# Shaping a nanobody against gamma-glutamylcyclotransferase

The target is a gamma-glutamylcyclotransferase from Flavobacteriaceae, or possibly one domain of it.

Target sequence: MQYLFTYGTLQNHEIQNHVFGRRLHGSRDILEAFRFSSEKIMGRYLVVEETKNTSDQIEGVVYELQQNELAMADQYEGEAYKKIEVSLKSGKIAWVYTKA

Starting nanobody: QVQLVETGGGLVQAGGSLRLSCAASGNISRFDILGWYRQAPGKQRELVAAILGISGTKYADSVQGRFTISRDNAKNAVYLQMNSLTPEDTAVYFCNAKEIDPSNYGTGEDYWGQGTQVTVSS

The predicted pose of the binder on its target:
């Protein structure tokens, strides 16, 4: 089982149904030391970047995923993002997609 | 306010190829889901292929490996390349564009084309 922290379109239930074949259940959480980039991917999609300042925070939703579902999320996010493992404010260790 | 117009349908022999085009009257980069659906007589409309977000793609099992969806944002167009066609692919094909609402866990505005007939003969 893997945790994925989300701040964008993966929170949308129709996207979840397309990507995972199911709706996900998640909980609110906070990603510290990150901010939204001033430039969106394709002028539309949010992306975060690390700041090293814990007062910079991103509110989002963390989901528990099976290993095969994490691969589905990788395919959905593609090469525009990279995936890193972080410690969330809750203490959960989770993957997050950030600027590539 | 966006109109979608499909072209490229027609009659083709089994084993052949067709390329469908969907021209949008507006900027397609605003849409989060771009798709092709089809409906055969007496059957429900079904998803054939979709582009999701930046680069995600999804295909119906029956077309995986034979069909390819693509987009050209500069031309405001979505394409479906259909190879190795069989009579089971005979249907009206519809272009669909959806804008999701991030504050609502459902879909936002949803636009459909009029459809183009594809007929695959043996």
């Amino acid at each position: 089982m893997q945790y994925l922290f989300t701040y964008g379109t993966l929170q949308n239930h129709e996207i979840q149904n397309h990507v995972f074949g199911r709706r996900l259940h998640g909980s609110r959480d906070i990603l510290e030391a990150f901010r939204f980039s001033s430039e969106k991917i394709m002028g539309r999609y949010l992306v975060v970047e690390e700041t090293k300042n814990t007062s910079d925070q991103i509110e989002g939703v963390v989901y528990e995923l099976q290993q095969n579902e994490l691969a589905m999320a990788d395919q959905y996010e593609g090469e525009a993002y990279k995936k890193i493992e972080v410690s969330l404010k809750s203490g959960k260790i989770a993957w997050v997609y950030t600027k590539a | 306010q966006v109109q979608l117009v499909e072209t490229g349908g027609g009659l083709v022999q089994a084993g052949g190829s067709l390329r469908l085009s969907c021209a949008a009257s507006g900027n397609i980069s605003r849409f989060d889901i771009l798709g092709w659906y089809r409906q055969a007589p007496g059957k429900q409309r079904e998803l054939v292929a979709a582009i999701l977000g930046i680069s995600g793609t999804k295909y119906a099992d029956s077309v995986q490996g034979r069909f390819t969806i693509s987009r050209d944002n500069a031309k405001n167009a979505v394409y479906l390349q259909m190879n190795s066609l069989t009579p089971e692919d005979t249907a009206v094909y519809f272009c669909n564009a959806k804008e999701i609402d991030p504050s609502n866990y459902g879909t936002g505005e949803d636009y459909w084309g009029q459809g183009t007939q594809v007929t695959v003969s043996s």

The site on the target combines helical residues, including T9, Q11, E14, I15, H18, Q75 and Y76, with loop residues such as N12, I41, M42, R44 and Y45, and the strand residue Y81. It offers aliphatic and aromatic surface alongside a negative charge at E14 and a positive one at R44.

Numbering runs sequentially along each chain and follows no antibody scheme. Each variant makes one swap in the reference, meaning the best design so far, and is compared with it. All structures and binding changes here are computed predictions, unconfirmed by measurement.

## 1. I33F

In a phrase, the prediction for I33F is far worse. In the reference, I33 of CDR1 rests against the target's E14 and I15. With phenylalanine there, the nanobody has no reliable placement on the target. A likely reading is that the rigid ring is too bulky for the space isoleucine fills.

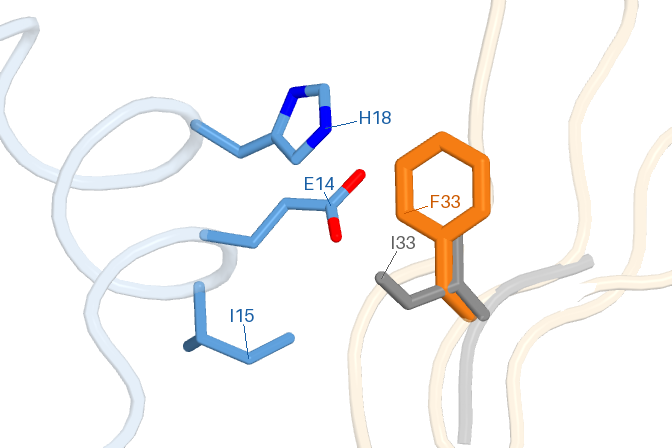
I33F, with the old side chain in gray, the new one in orange and target residues E14, I15 and H18 in blue. Throughout, dashed lines are the polar contacts of just the one model drawn; a bond that most other predictions lack is treated as absent in the text.

## 2. T107R

The swap T107R is marked as a probable loss in predicted binding. T107 in CDR3 only grazes the target's E14. Arginine could in principle pair with that acid, but it finds no lasting partner, and the backbone hydrogen bond from binder G106 to target N12 disappears. A nearby opposite charge does not guarantee a salt bridge.

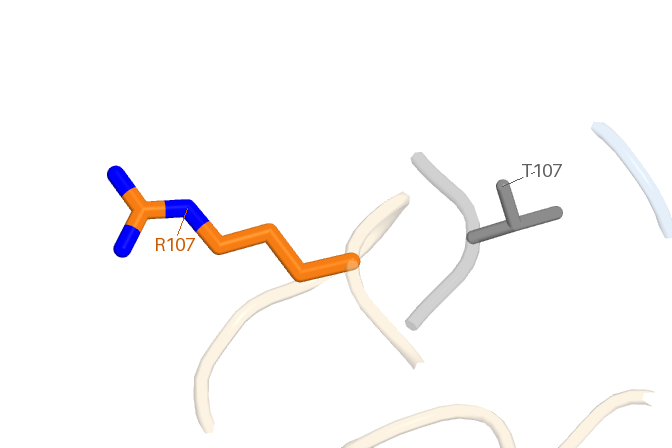
T107R, with the old binder laid onto the new pose and no target residue close enough to draw.

## 3. Y105R

Predicted binding with Y105R holds about level. The CDR3 tyrosine lies against the target's Q11, while arginine makes no consistent contact. That packing seems to contribute little in this reference. With nothing gained, the tyrosine stays.

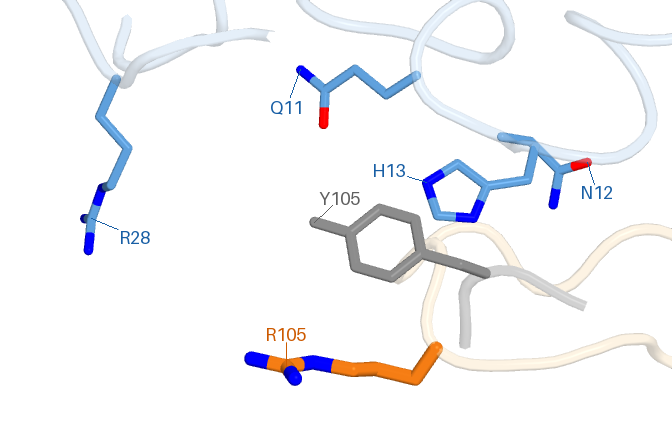
Y105R, shown with target residues Q11, N12, H13 and R28.

## 4. G53W

The one-word forecast for G53W is worse. G53 in CDR2 sits just within reach of the target's Y45 and Y76, and the tryptophan variant cannot be placed with confidence. Glycine may suit this spot because it takes little room and permits backbone shapes that other residues resist.

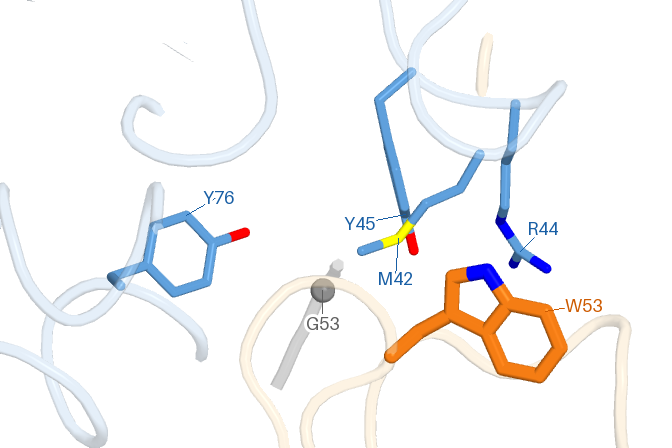
G53W, shown with target residues M42, R44, Y45 and Y76.

## 5. R30D

R30D goes down as a probably better binder in the prediction. Both residues at this CDR1 position make a backbone hydrogen bond to the target's R44, so the gain plausibly comes from charge: a negative side chain replaces a positive one near that arginine. Binder K58 loses its hydrogen bond and packing with target H18, yet the variant still comes out ahead and becomes the reference.

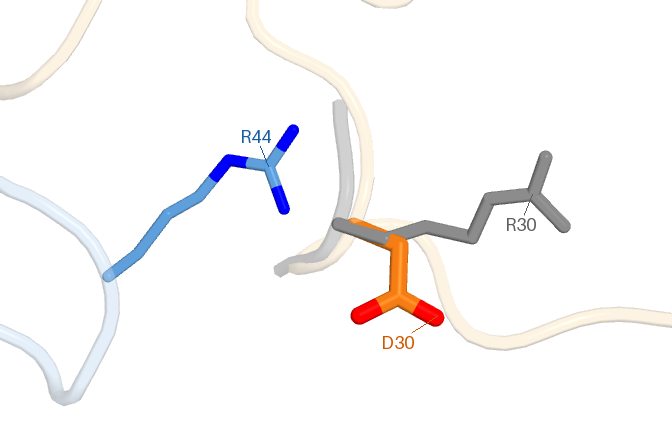
R30D, shown with target residue R44.

## 6. K98L

Modelled binding with K98L worsens. K98 in CDR3 both lies against the target's E14 and forms a salt bridge with it. Leucine keeps the packing but cannot pair with the charge.

Elsewhere, binder I33 and K58 gain contacts with target H18, and binder Y105 with target L46, while binder I54 leaves target Y81. The additions apparently fail to repay the losses, of which the salt bridge is the most direct.

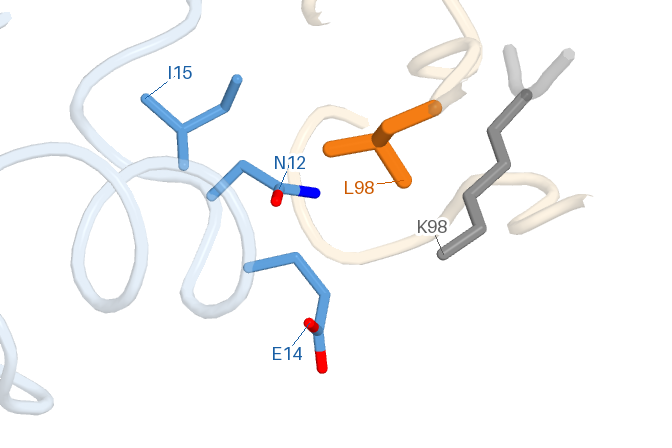
K98L, shown with target residues N12, E14 and I15.

## 7. I33T

Put briefly, I33T is predicted to be far worse. Threonine is branched like isoleucine but shorter and polar, and no dependable complex emerges with it. The CDR1 contact with the target's E14 and I15 probably needs more nonpolar surface than threonine supplies.

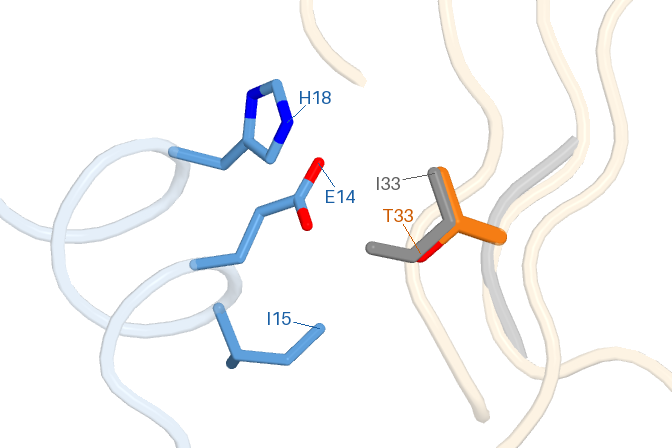
I33T, with the variant laid onto the earlier design's pose beside target residues E14, I15 and H18.

## 8. I33K

The note on I33K reads: expected to bind far worse. Lysine might seem a partner for the target's E14, but isoleucine's packing against E14 and I15 gives way to an uncertain binding geometry. Since aromatic, small polar and charged replacements all fare badly, the position appears to need both the shape and the greasiness of isoleucine.

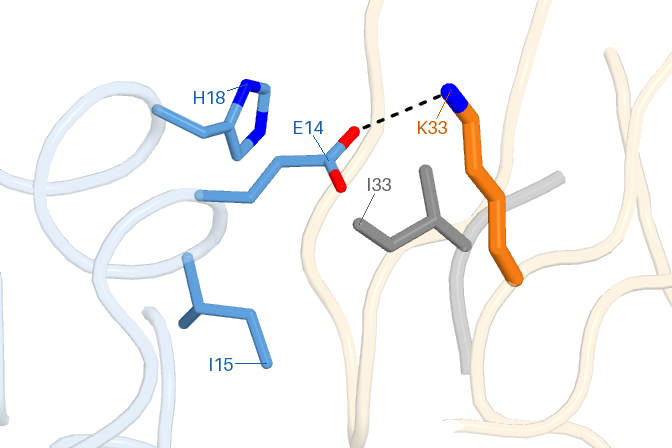
I33K, shown with target residues E14, I15 and H18.

## 9. D32I

Computed binding with D32I falls sharply. D32 in CDR1 forms a salt bridge with the target's R44 and a hydrogen bond with its Y45. A hydrocarbon side chain can make neither, and the variant settles into no convincing pose. This suggests that the aspartate acts as a polar anchor.

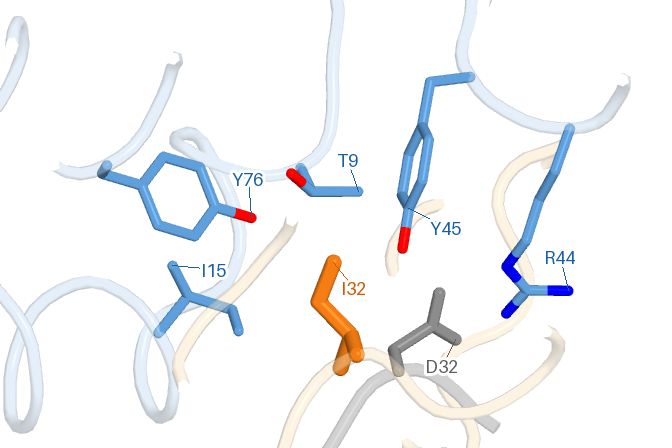
D32I, shown with target residues T9, I15, R44, Y45 and Y76.

## 10. L52V

The short verdict on L52V is a far worse predicted binder. In the current reference, L52 of CDR2 nestles among the target's I15, H18 and Y76. Valine, a carbon shorter, keeps H18 and Y76 but no longer reaches I15. Binder I33 picks up target H18, which seemingly does not compensate for an underfilled hydrophobic patch.

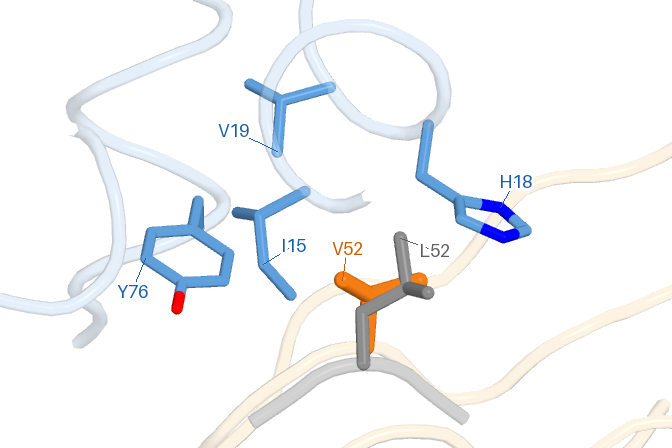
L52V, shown with target residues I15, H18, V19 and Y76.

## 11. L52F

L52F is tagged as a probably weaker binder in the model. Phenylalanine retains leucine's contacts with the target's I15, H18 and Y76 and adds V19, so the contacts alone do not explain the decline. Taken with valine, it suggests that the fit of the side chain matters more than how much it touches.

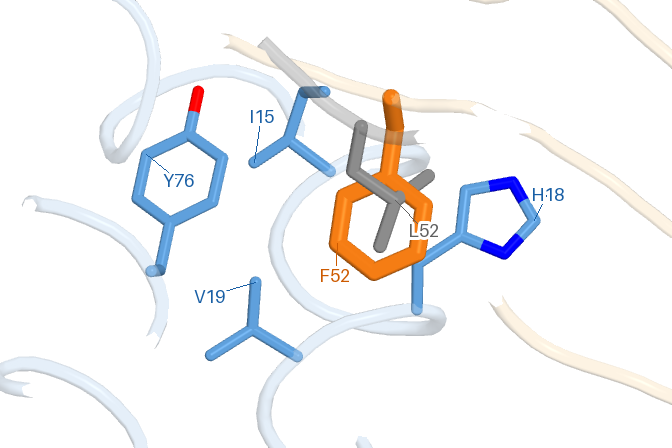
L52F, shown with target residues I15, H18, V19 and Y76.

## 12. I54M

Binding with I54M is expected to weaken. I54 in CDR2 sits against the target's I41, M42, Y45 and Y81. Methionine keeps most of this cluster but trades I41 for A80. Its long, flexible chain may fill the hollow less snugly than branched isoleucine, and may cost more to hold still.

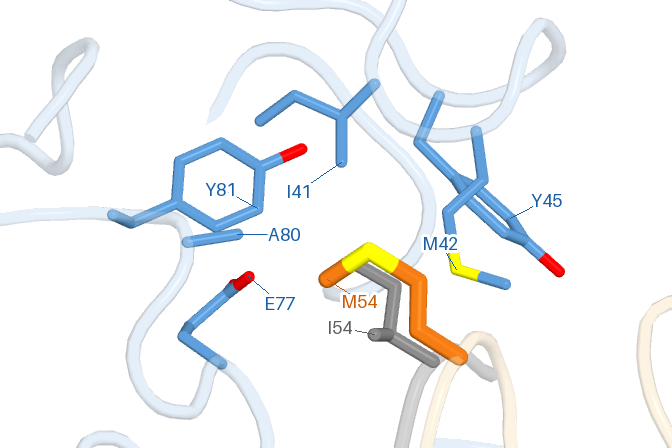
I54M, shown with target residues I41, M42, Y45, E77, A80 and Y81.

## 13. D32S

Summed up, the outlook for D32S is far worse predicted binding. Aspartate's links to the target's R44 and Y45 are replaced by no trustworthy arrangement at all. Serine is small and can hydrogen bond, but it carries no charge. Alongside D32I, this points to a need for the carboxylate itself.

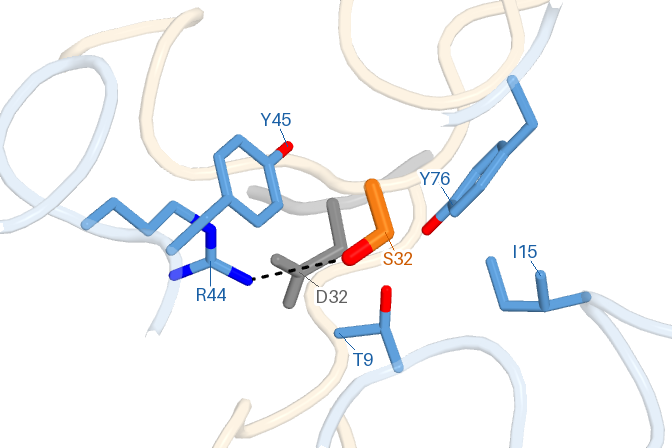
D32S, shown with target residues T9, I15, R44, Y45 and Y76.

## 14. G53L

G53L is marked as a likely step down in computed binding. Where glycine merely brushes the target's Y45 and Y76, leucine presses against its R44 and Y45. The neighbours in CDR2 change too: binder I54 and S55 gain target Y76, but I54 loses target I41 and M42. As tryptophan also fares worse, a large side chain here probably disturbs how the loop sits.

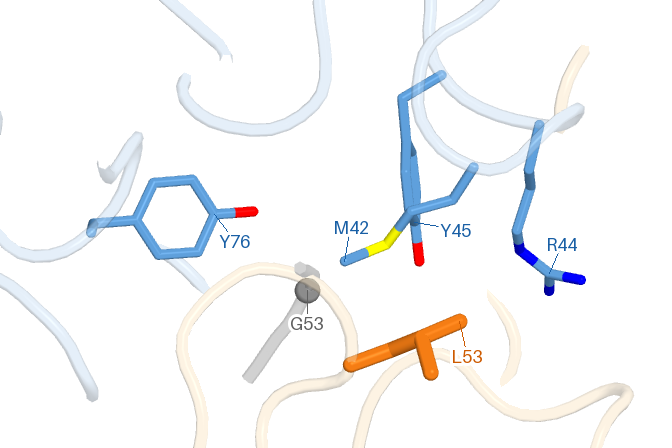
G53L, shown with target residues M42, R44, Y45 and Y76.

## 15. E99S

Predicted binding with E99S improves greatly. E99 in CDR3 forms a salt bridge with the target's R44 in the starting design, but in the current reference it hardly reaches that residue, and the same is true of serine.

These contacts do not account for the gain. One possibility is that, with binder D30 and D32 already near target R44, another acid is a liability that a small neutral residue removes. The new reference carries R30D and E99S.

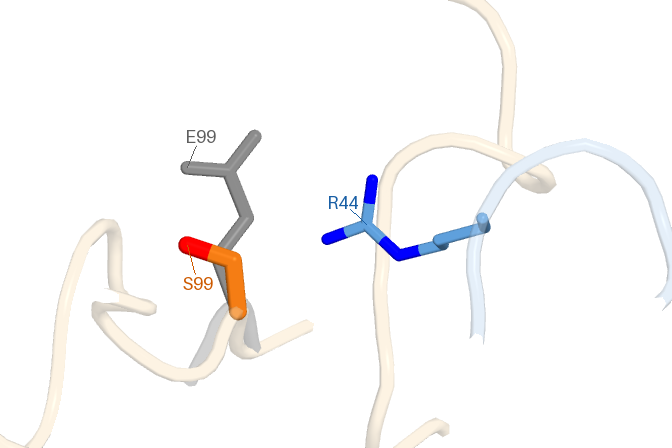
E99S, shown with target residue R44.

## 16. Y105D

In a word, the prediction for Y105D is worse. In this reference, Y105 of CDR3 is much more engaged than at the start. It lies along the target's Y7, G8, T9 and Q11, hydrogen bonds to the Y7 backbone, and makes a backbone hydrogen bond with N12.

Aspartate holds no stable contact, and binder L52 loses target I15, although binder K58 regains its bond to target H18. Losing the ring's contacts probably explains the decline. The neutral Y105R result comes from an earlier reference, in which the tyrosine has less to lose.

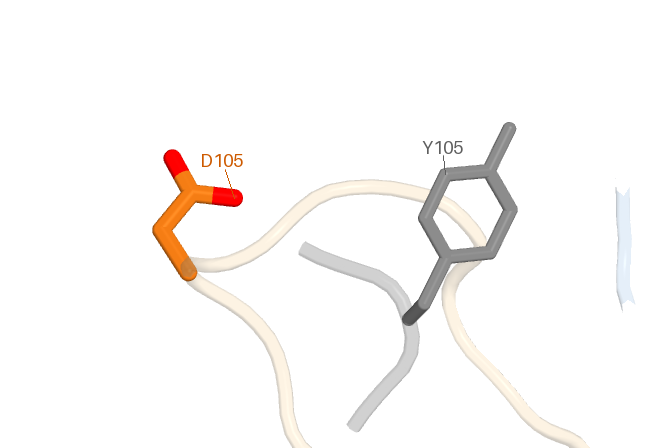
Y105D, with the old binder laid onto the new pose and no target residue near enough to appear.

## 17. G56M

The note on G56M reads: expected to bind better. G56 in CDR2 has no persistent contact with the target, whereas methionine reaches its Q75 and Y76. Binder K58 also recovers its hydrogen bond to the backbone of target H18. The flexible, nonpolar side chain appears to extend the interface without displacing existing contacts, and the swap is kept.

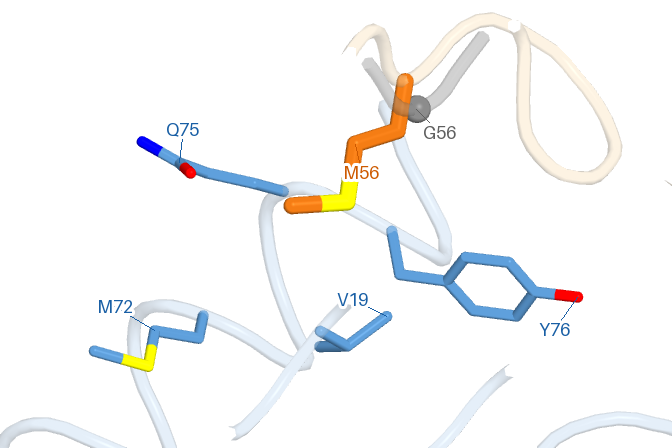
G56M, shown with target residues V19, M72, Q75 and Y76.

## What the target asks of a binder

The best design overall carries R30D, G56M and E99S. It is predicted to bind far better than the starting nanobody, and its interface is modelled with confidence.

Final sequence: QVQLVETGGGLVQAGGSLRLSCAASGNISDFDILGWYRQAPGKQRELVAAILGISMTKYADSVQGRFTISRDNAKNAVYLQMNSLTPEDTAVYFCNAKSIDPSNYGTGEDYWGQGTQVTVSS

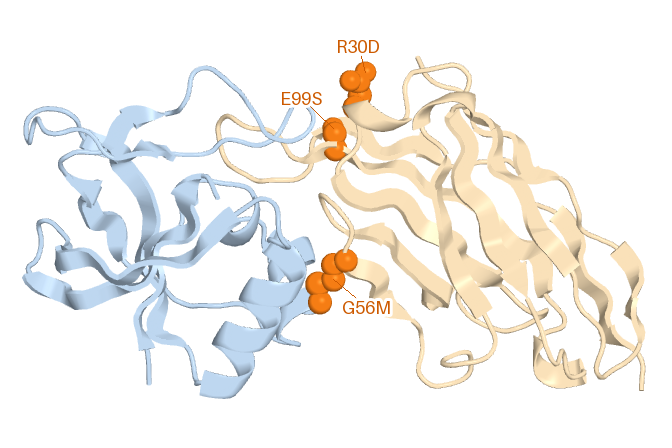
The whole final complex, with the target in pale blue, the binder in pale orange and the side chains changed by R30D, G56M and E99S as orange spheres.

The predictions favor a closely fitted aliphatic core. Binder I33 covers target E14 and I15, binder L52 spans target I15, H18 and Y76, and binder I54 meets target I41, M42, Y45 and Y81. Every replacement tried at these positions lowers predicted binding, even the conservative ones. There is room to grow at binder position 56, where methionine adds packing against target Q75 and Y76.

Around that core, they favor well-placed charges: binder D32 paired with target R44 and Y45, aspartate rather than arginine at binder position 30, and binder K98 paired with target E14. Position 99 of the binder does better with serine than with glutamate, at least once D30 is present. Its CDR3 neighbour I100, never varied, rests on target T9, N12 and I15, and binder position 105 is best left as a tyrosine that can both pack and hydrogen bond.

The changes to avoid in the binder, on these predictions, are removing the charge at 32 or 98, reshaping the core side chains, putting bulk in place of G53, and introducing aspartate at 105 or arginine at 107, where neither finds a partner.